Mutating an antibody Fv against a DUF4258 domain protein

The target is a DUF4258 domain-containing protein from Eubacteriales: MGTYVANPNIKVDWTQYAEHAAERMQQRGMTQEMVNNIVKNGKVLSQNNGNKFAYITQEGVAIVSKEGKLITAWSSEDFDSSILEIISKLFGK

The starting Fv, numbered sequentially along each chain: VH: QVQLKQSGPGLVQPSQSLSITCTVSGFSLTSVYAHWVRQSPGKGLEWLGVIELAGYTYYNTPFTSRLSINKDNSKSQVFFKMNSLQSNDTAIYYCARTNTPGNKELDYWGQGTLVTVSA VL: DILLTQSPVILSVSPGERVSFSCRASQSVSNVLHWYQQRTNGSPRLLIKYATQSVSGIPSRFSGSGSGTDFTLSINSVESEDIADYYCQQSANYPRTFGAGTKLELK

Co-folded model of the target and the binder:
Amino acid sequence: MGTYVANPNIKVDWTQYAEHAAERMQQRGMTQEMVNNIVKNGKVLSQNNGNKFAYITQEGVAIVSKEGKLITAWSSEDFDSSILEIISKLFGK
Amino acid sequence: QVQLKQSGPGLVQPSQSLSITCTVSGFSLTSVYAHWVRQSPGKGLEWLGVIELAGYTYYNTPFTSRLSINKDNSKSQVFFKMNSLQSNDTAIYYCARTNTPGNKELDYWGQGTLVTVSA
Amino acid sequence: DILLTQSPVILSVSPGERVSFSCRASQSVSNVLHWYQQRTNGSPRLLIKYATQSVSGIPSRFSGSGSGTDFTLSINSVESEDIADYYCQQSANYPRTFGAGTKLELK
């Protein structure tokens, strides 16, 4: 899943947003504002040797590359048991 | 006991606004998505929109310009407002919830609010 | 938008018979399809979630099957209290969509 790190202060670059990621976000009912807030407020796990970061809140999760490209995002209704376990460890639940 | 109670029926004149309050009990609005659905003879059950945990909203495309959903977690209330009603907006309007995380079914529904738009 | 097509429009059966309701999606919804019952003057009531999963408080005579685009709700022995409209609904994508419903009536 990754290693806990301090927030790297990466801003999502919405100009690099992949077409398939845009479609999936719309289908999941997610907006840029939601993702920006997840990235701002989330606890962060470093992945792929620091090439991408998982930003985790109880409301949603976003995976962002070190360059600021949104790779994927989930809202609370889409959480599976794996994500719920991580949330329990990070938020004491 | 999970309950969603809606404000009473309404008679609305054309071009006016509709407001419905859904008051919930037996759960916290911080743990659910709240949805609005209407039911009419012409279009059946039609999903209108949702307010998510942190207060973000998503509306069905035909309603984006005239629908507003808000909530007050401390008062256990969800607010539905739709502007510019016409006769084809006559319907029973429902609030319903999904009990997140990880659930997408509409497991509990309000009793419905009949809204009649006069001709 | 994902179109859900329910068939038939009306089912007329005798008490004790087995009945099946069909719902077909215009594209895959995986298993994220739910079934609701609505009695006259009532609100929709969740019967089956995620295509096949039972719901607490729902009689065991109700069951669901299918995945992808083709789904079935079944009542293995119809009772008079089952007179109602039945709807499928997908939650795979926004916007959420419903089928037009199937009315169950007794002969």

All structures and binding outcomes here are computed rather than measured.

The first design makes VH N103T, and modeling suggests a large loss of affinity. VH Asn103, in CDR-H3, only grazes target Glu77, and the threonine variant has no reliable pose. Such a marginal contact doesn't explain the drop. The starting Fv remains the working design.

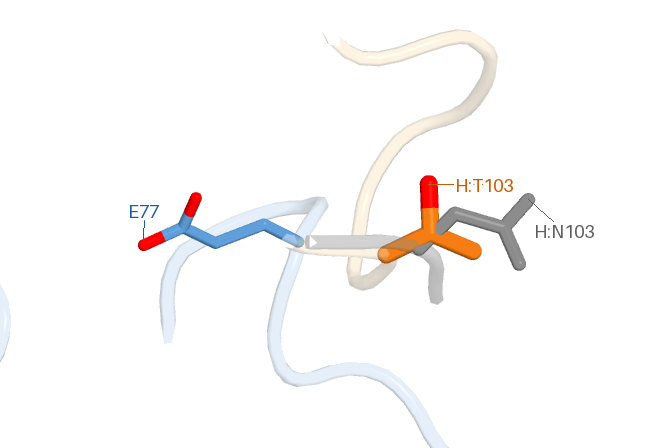
VH N103T overlaid on the earlier pose near target Glu77, with the old side chain gray, the new one orange and the target blue. Dashes in these pictures mark polar contacts in a single prediction; the discussion ignores those that don't recur across predictions.

The VH A54Y plus K104W variant is predicted to lose much of its affinity. VH Ala54 in CDR-H2 just brushes target Glu59, while VH Lys104 in CDR-H3 lies against target Glu77 and forms a salt bridge with Asp78. Tryptophan cannot pair with that charge, a plausible reason no clear binding mode emerges, though the tyrosine may contribute.

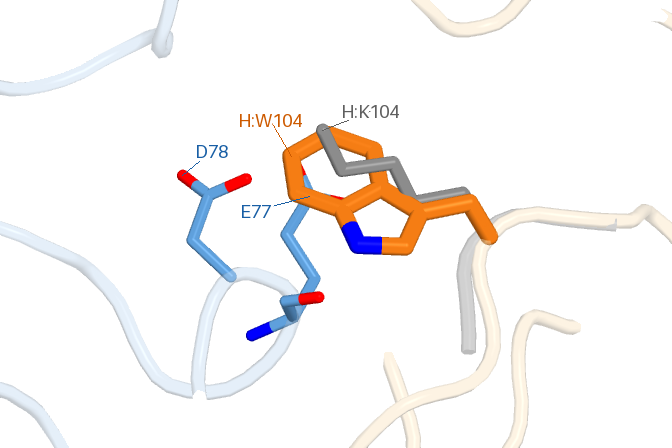
VH K104W overlaid beside target Glu77 and Asp78.

For VH L53N with VL N93T, we'd expect far weaker binding than the working design's. VH Leu53 rests on target Glu59 and Ser76, and VL Asn93, in CDR-L3, on target Gln27. Making the first polar or the second branched could spoil the fit, but the complex is too uncertain to say which.

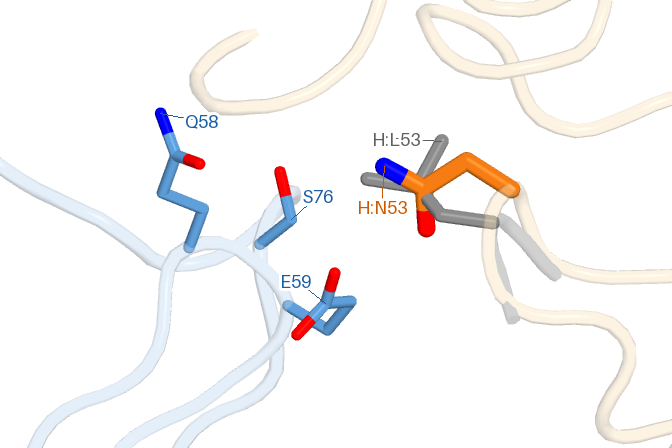
VH L53N overlaid near target Gln58, Glu59 and Ser76.

VH E52R, L53V and Y56G modify CDR-H2 together, and predicted affinity rises. VH Glu52 only leans on target Met34, whereas arginine keeps that contact and hydrogen bonds to the backbone of target Arg28 and Gly29. Its long, donor-rich side chain suits backbone carbonyls.

VH Val53 keeps target Glu59 but gives up Ser76, and VH Ala54 gains a backbone hydrogen bond to that glutamate. VH Gly56 loses the tyrosine's packing against target Glu33 and Met34 and its hydrogen bond to Asn37. The new bonds may outweigh these losses, though no mutation is tested alone. This becomes the working design.

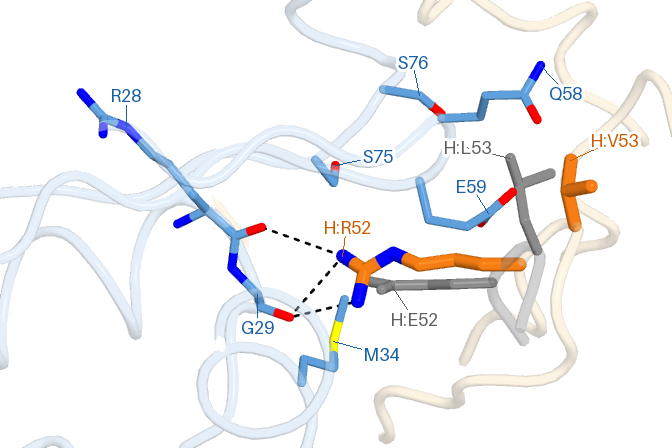
VH E52R and L53V among target Arg28, Gly29, Met34, Glu59 and Ser76.

Once VH V53R, VL N93S and VL Y94R are made, the modeled interaction is badly undermined. VH Val53 and VL Asn93 touch target Glu59 and Gln27, respectively. VL Tyr94 does more, covering target Gln27, Arg28, Gly29 and Glu77, with a backbone-to-backbone hydrogen bond to Gln27 and another hydrogen bond to Glu77. Losing its ring is my main suspect, but there is no dependable pose to inspect.

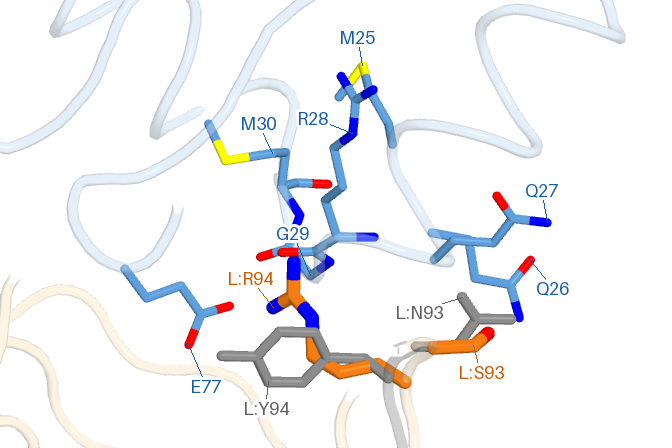
VL Y94R and N93S overlaid near target Gln27, Arg28, Gly29 and Glu77.

VH A34V is predicted to be very unfavorable for binding. VH Ala34 in CDR-H1 has no lasting target contact, so contacts don't explain why the variant fails to dock convincingly. Possibly the larger side chain shifts neighboring VH Tyr33, which does meet the target.

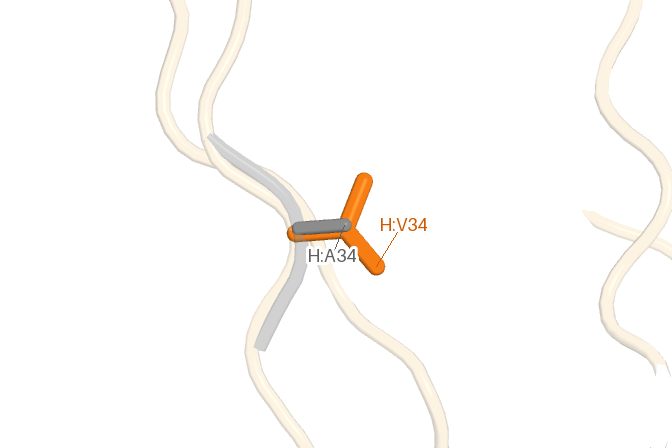
VH A34V overlaid on the earlier pose, with no target residue close enough to draw.

Modeling suggests that with VH P101V and VL Y94T, affinity falls sharply. VH Pro101 in CDR-H3 nestles against target Ser76, Phe79 and Leu84. Valine is also hydrophobic but lacks proline's backbone constraint, and threonine is probably too short to span the surface VL Tyr94 covers. Either could explain the lack of a settled pose.

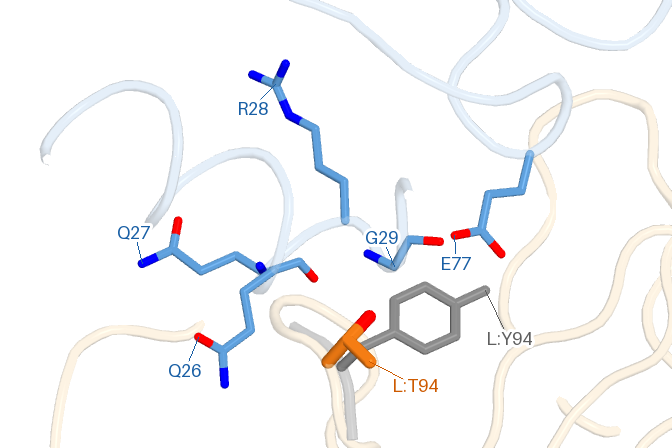
VL Y94T overlaid near target Gln27, Arg28, Gly29 and Glu77.

The variant carrying VH Y33S, Y58L and N103G is predicted to lose affinity. VH Tyr33 hydrogen bonds to target Ser75 and Ser76 and sits against Glu77, while serine holds none of these, presumably for lack of reach. VH Leu58 still covers target Gly29 as the tyrosine does, and VH Gly103 drops a faint contact with target Glu77. VH Val53 and Ala54 also let go of target Glu59. Removing VH Tyr33 looks the likeliest cause, but it isn't isolated.

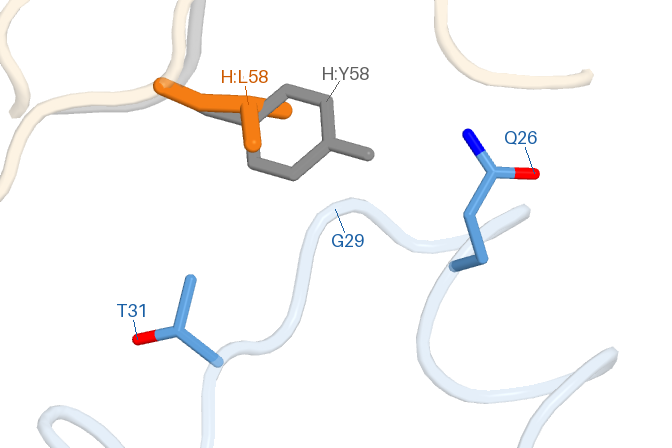
VH Y58L beside target Gln26, Gly29 and Thr31.

For VH K104F, we'd expect much weaker binding than the working design's. Phenylalanine puts an uncharged ring where lysine meets target Glu77 and pairs with Asp78, and no credible complex results. As a single mutation, it is good evidence that this acidic patch prefers the flexible, positive side chain.

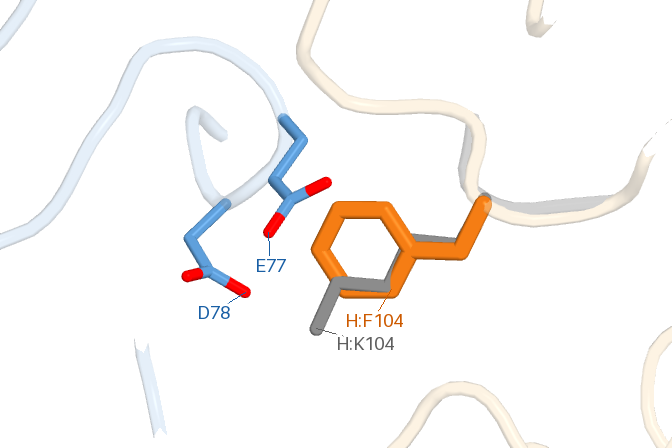
VH K104F overlaid beside target Glu77 and Asp78.

With VH A54I, P101L and K104S, predicted affinity falls steeply. Isoleucine adds bulk where VH Ala54 fits against target Glu59, leucine replaces the rigid proline at target Phe79 and Leu84, and serine cannot form the salt bridge to target Asp78. The pose is unresolved, and the lost charge alone might account for that.

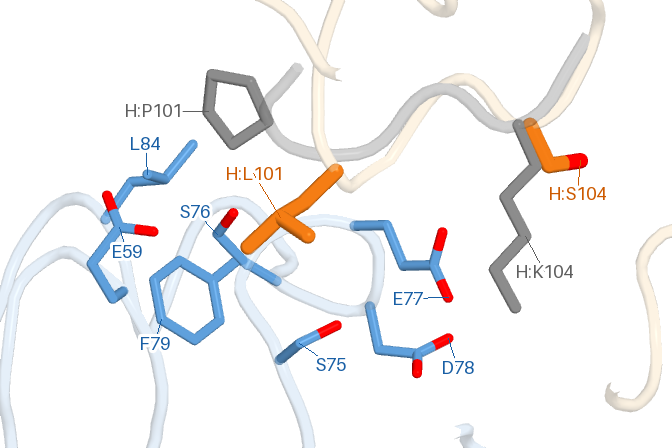
VH P101L and K104S overlaid near target Glu77, Asp78, Phe79 and Leu84.

Once VH Y58R, VH P101I and VL Y94H are made, the computed interaction is greatly weakened. The mutations replace the ring over target Gly29, the proline against target Phe79 and Leu84, and the tyrosine bonded to target Glu77. Histidine is aromatic but shorter, so it may not reach that glutamate. Without a trustworthy pose, the three effects can't be separated.

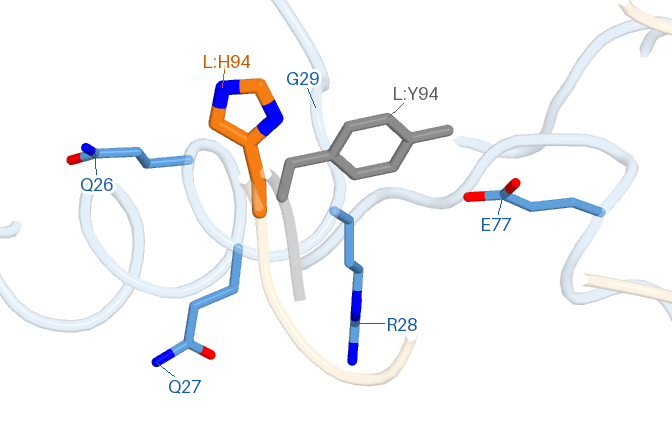
VL Y94H overlaid near target Gln27, Arg28, Gly29 and Glu77.

Combining VH Y33A, VH G102T and VL Y94Q is strongly unfavorable for predicted binding, leaving no well-defined complex. Both tyrosines that contact target Glu77 disappear. Threonine also adds a branched side chain at VH Gly102, whose backbone hydrogen bonds directly to that of target Ser76. Any of these could be costly.

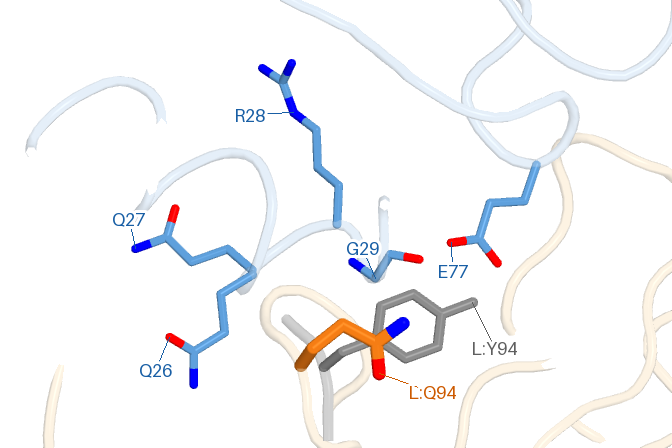
VL Y94Q overlaid near target Gln27, Arg28, Gly29 and Glu77.

Modeling suggests that VH G102A with N103G costs a great deal of affinity. The variant has no reliable placement, although VH Asn103 offers only its slight touch on target Glu77. Even a methyl group at VH position 102 may hinder the close backbone approach to target Ser76, though the new glycine could also loosen the loop.

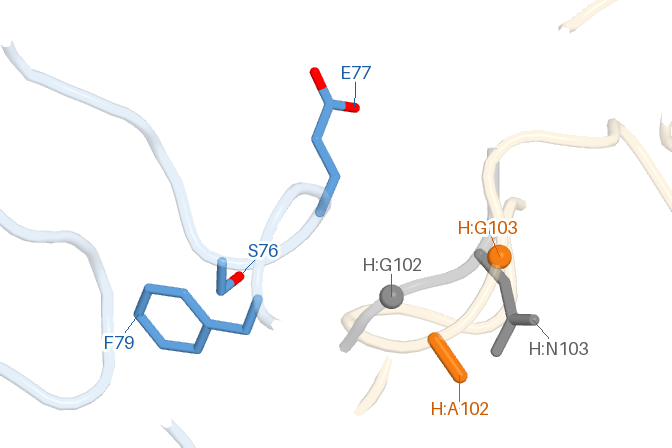
VH G102A and N103G overlaid near target Ser76, Glu77 and Phe79.

The VH G102L variant is predicted to bind far more weakly. It too yields no convincing pose, and here the glycine is changed alone. I infer that its backbone bond to target Ser76 depends on having no side chain, whether for space or for the backbone angles glycine allows.

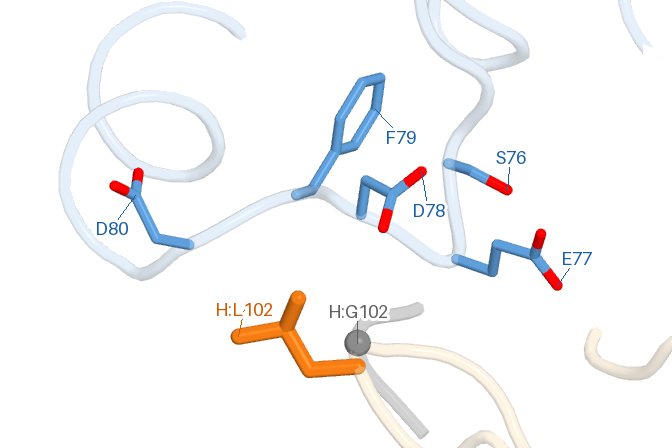
VH G102L overlaid along target Ser76 to Asp80.

For VH A54L, VH G102L and VL Y94F together, we'd expect binding far below the working design's. Leucine may crowd target Glu59 at VH position 54, and phenylalanine lacks the hydroxyl VL Tyr94 can offer target Glu77. The pose is again uncertain, but VH G102L does that by itself, so we learn little about the other two.

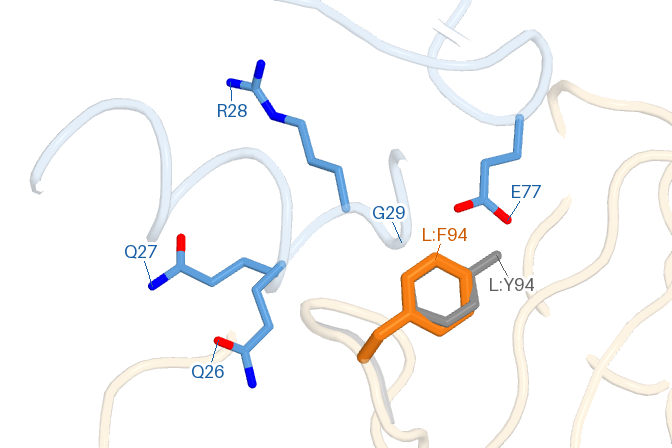
VL Y94F overlaid near target Gln27, Arg28, Gly29 and Glu77.

VH N103T is now made in the Fv with the altered CDR-H2, and predicted affinity rises. Threonine grazes target Glu77 just as asparagine does, so contacts don't explain the gain. The same mutation fares very badly in the starting Fv, which suggests its effect depends on the surrounding loops. This becomes the working design.

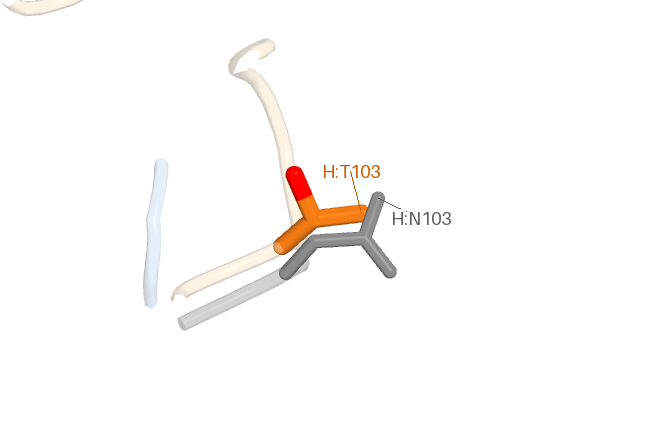
VH N103T, with no target residue close enough to draw.

Once VH K104Y and VL R96T are made, the modeled interaction is severely undermined. VH Lys104 forms a salt bridge with target Asp78, and VL Arg96 in CDR-L3 forms one with target Glu77. Neutralizing both leaves these adjacent acids without their positive partners, which probably explains why no firm pose is found.

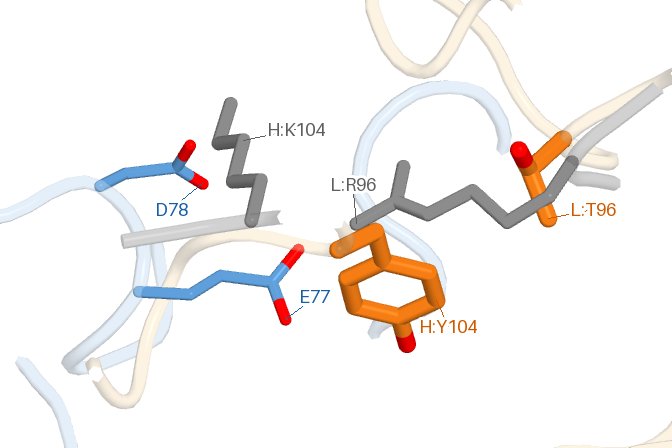
VH K104Y and VL R96T overlaid beside target Glu77 and Asp78.

VH G56Y with VL V32K is predicted to be favorable for binding. Where glycine has no stable contact, the restored VH Tyr56 lies across target Glu33, Met34, Asn37 and Glu59 and hydrogen bonds to Asn37. VL position 32, in CDR-L1, makes no persistent contact as either valine or lysine. Elsewhere, VH Tyr33 gains a hydrogen bond to the backbone of target Glu77, while VH Thr100 loses contact with that residue. The new tyrosine is the likelier contributor, though it isn't tested alone. This design is carried forward.

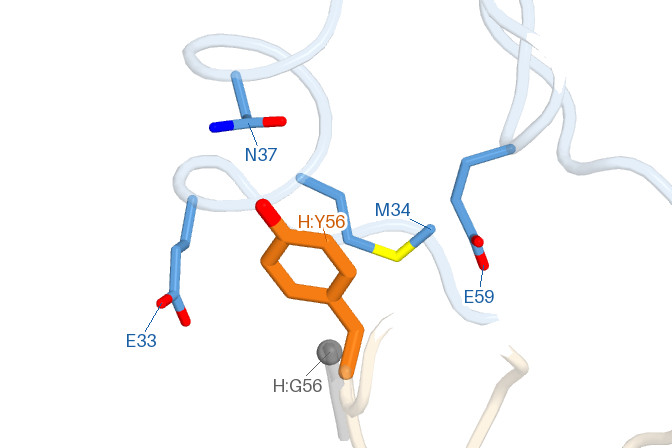
VH G56Y against target Glu33, Met34, Asn37 and Glu59.

That last design is the best overall, with a confidently modeled interface and much stronger predicted binding than the start. It carries VH E52R, L53V and N103T plus VL V32K: VH: QVQLKQSGPGLVQPSQSLSITCTVSGFSLTSVYAHWVRQSPGKGLEWLGVIRVAGYTYYNTPFTSRLSINKDNSKSQVFFKMNSLQSNDTAIYYCARTNTPGTKELDYWGQGTLVTVSA VL: DILLTQSPVILSVSPGERVSFSCRASQSVSNKLHWYQQRTNGSPRLLIKYATQSVSGIPSRFSGSGSGTDFTLSINSVESEDIADYYCQQSANYPRTFGAGTKLELK

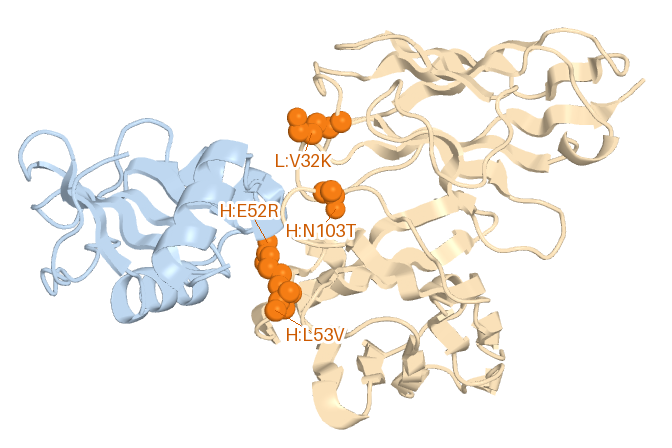
The final complex, with the target pale blue, the Fv pale orange and side chains that differ from the start as orange spheres.

The predictions favor meeting target Glu77 and Asp78 with positive charges at VL Arg96 and VH Lys104. They favor tyrosines, which both pack and hydrogen bond, at VH 33 for target Ser75 to Glu77, at VH 56 for target Glu33, Met34 and Asn37, and at VL 94 for target Gln27 to Gly29 and Glu77. Target Arg28 and Gly29 offer backbone to a long donor such as VH Arg52. Compact residues suit the rest: VH Ala54 at target Glu59, VH Pro101 at target Phe79 and Leu84, and VH Gly102 at target Ser76.

The clearest things to avoid, each predicted to hurt alone, are bulk at VH 102, an uncharged ring at VH 104 and valine at VH 34. The case for the other positions rests on contacts and combined mutations, so it is less certain.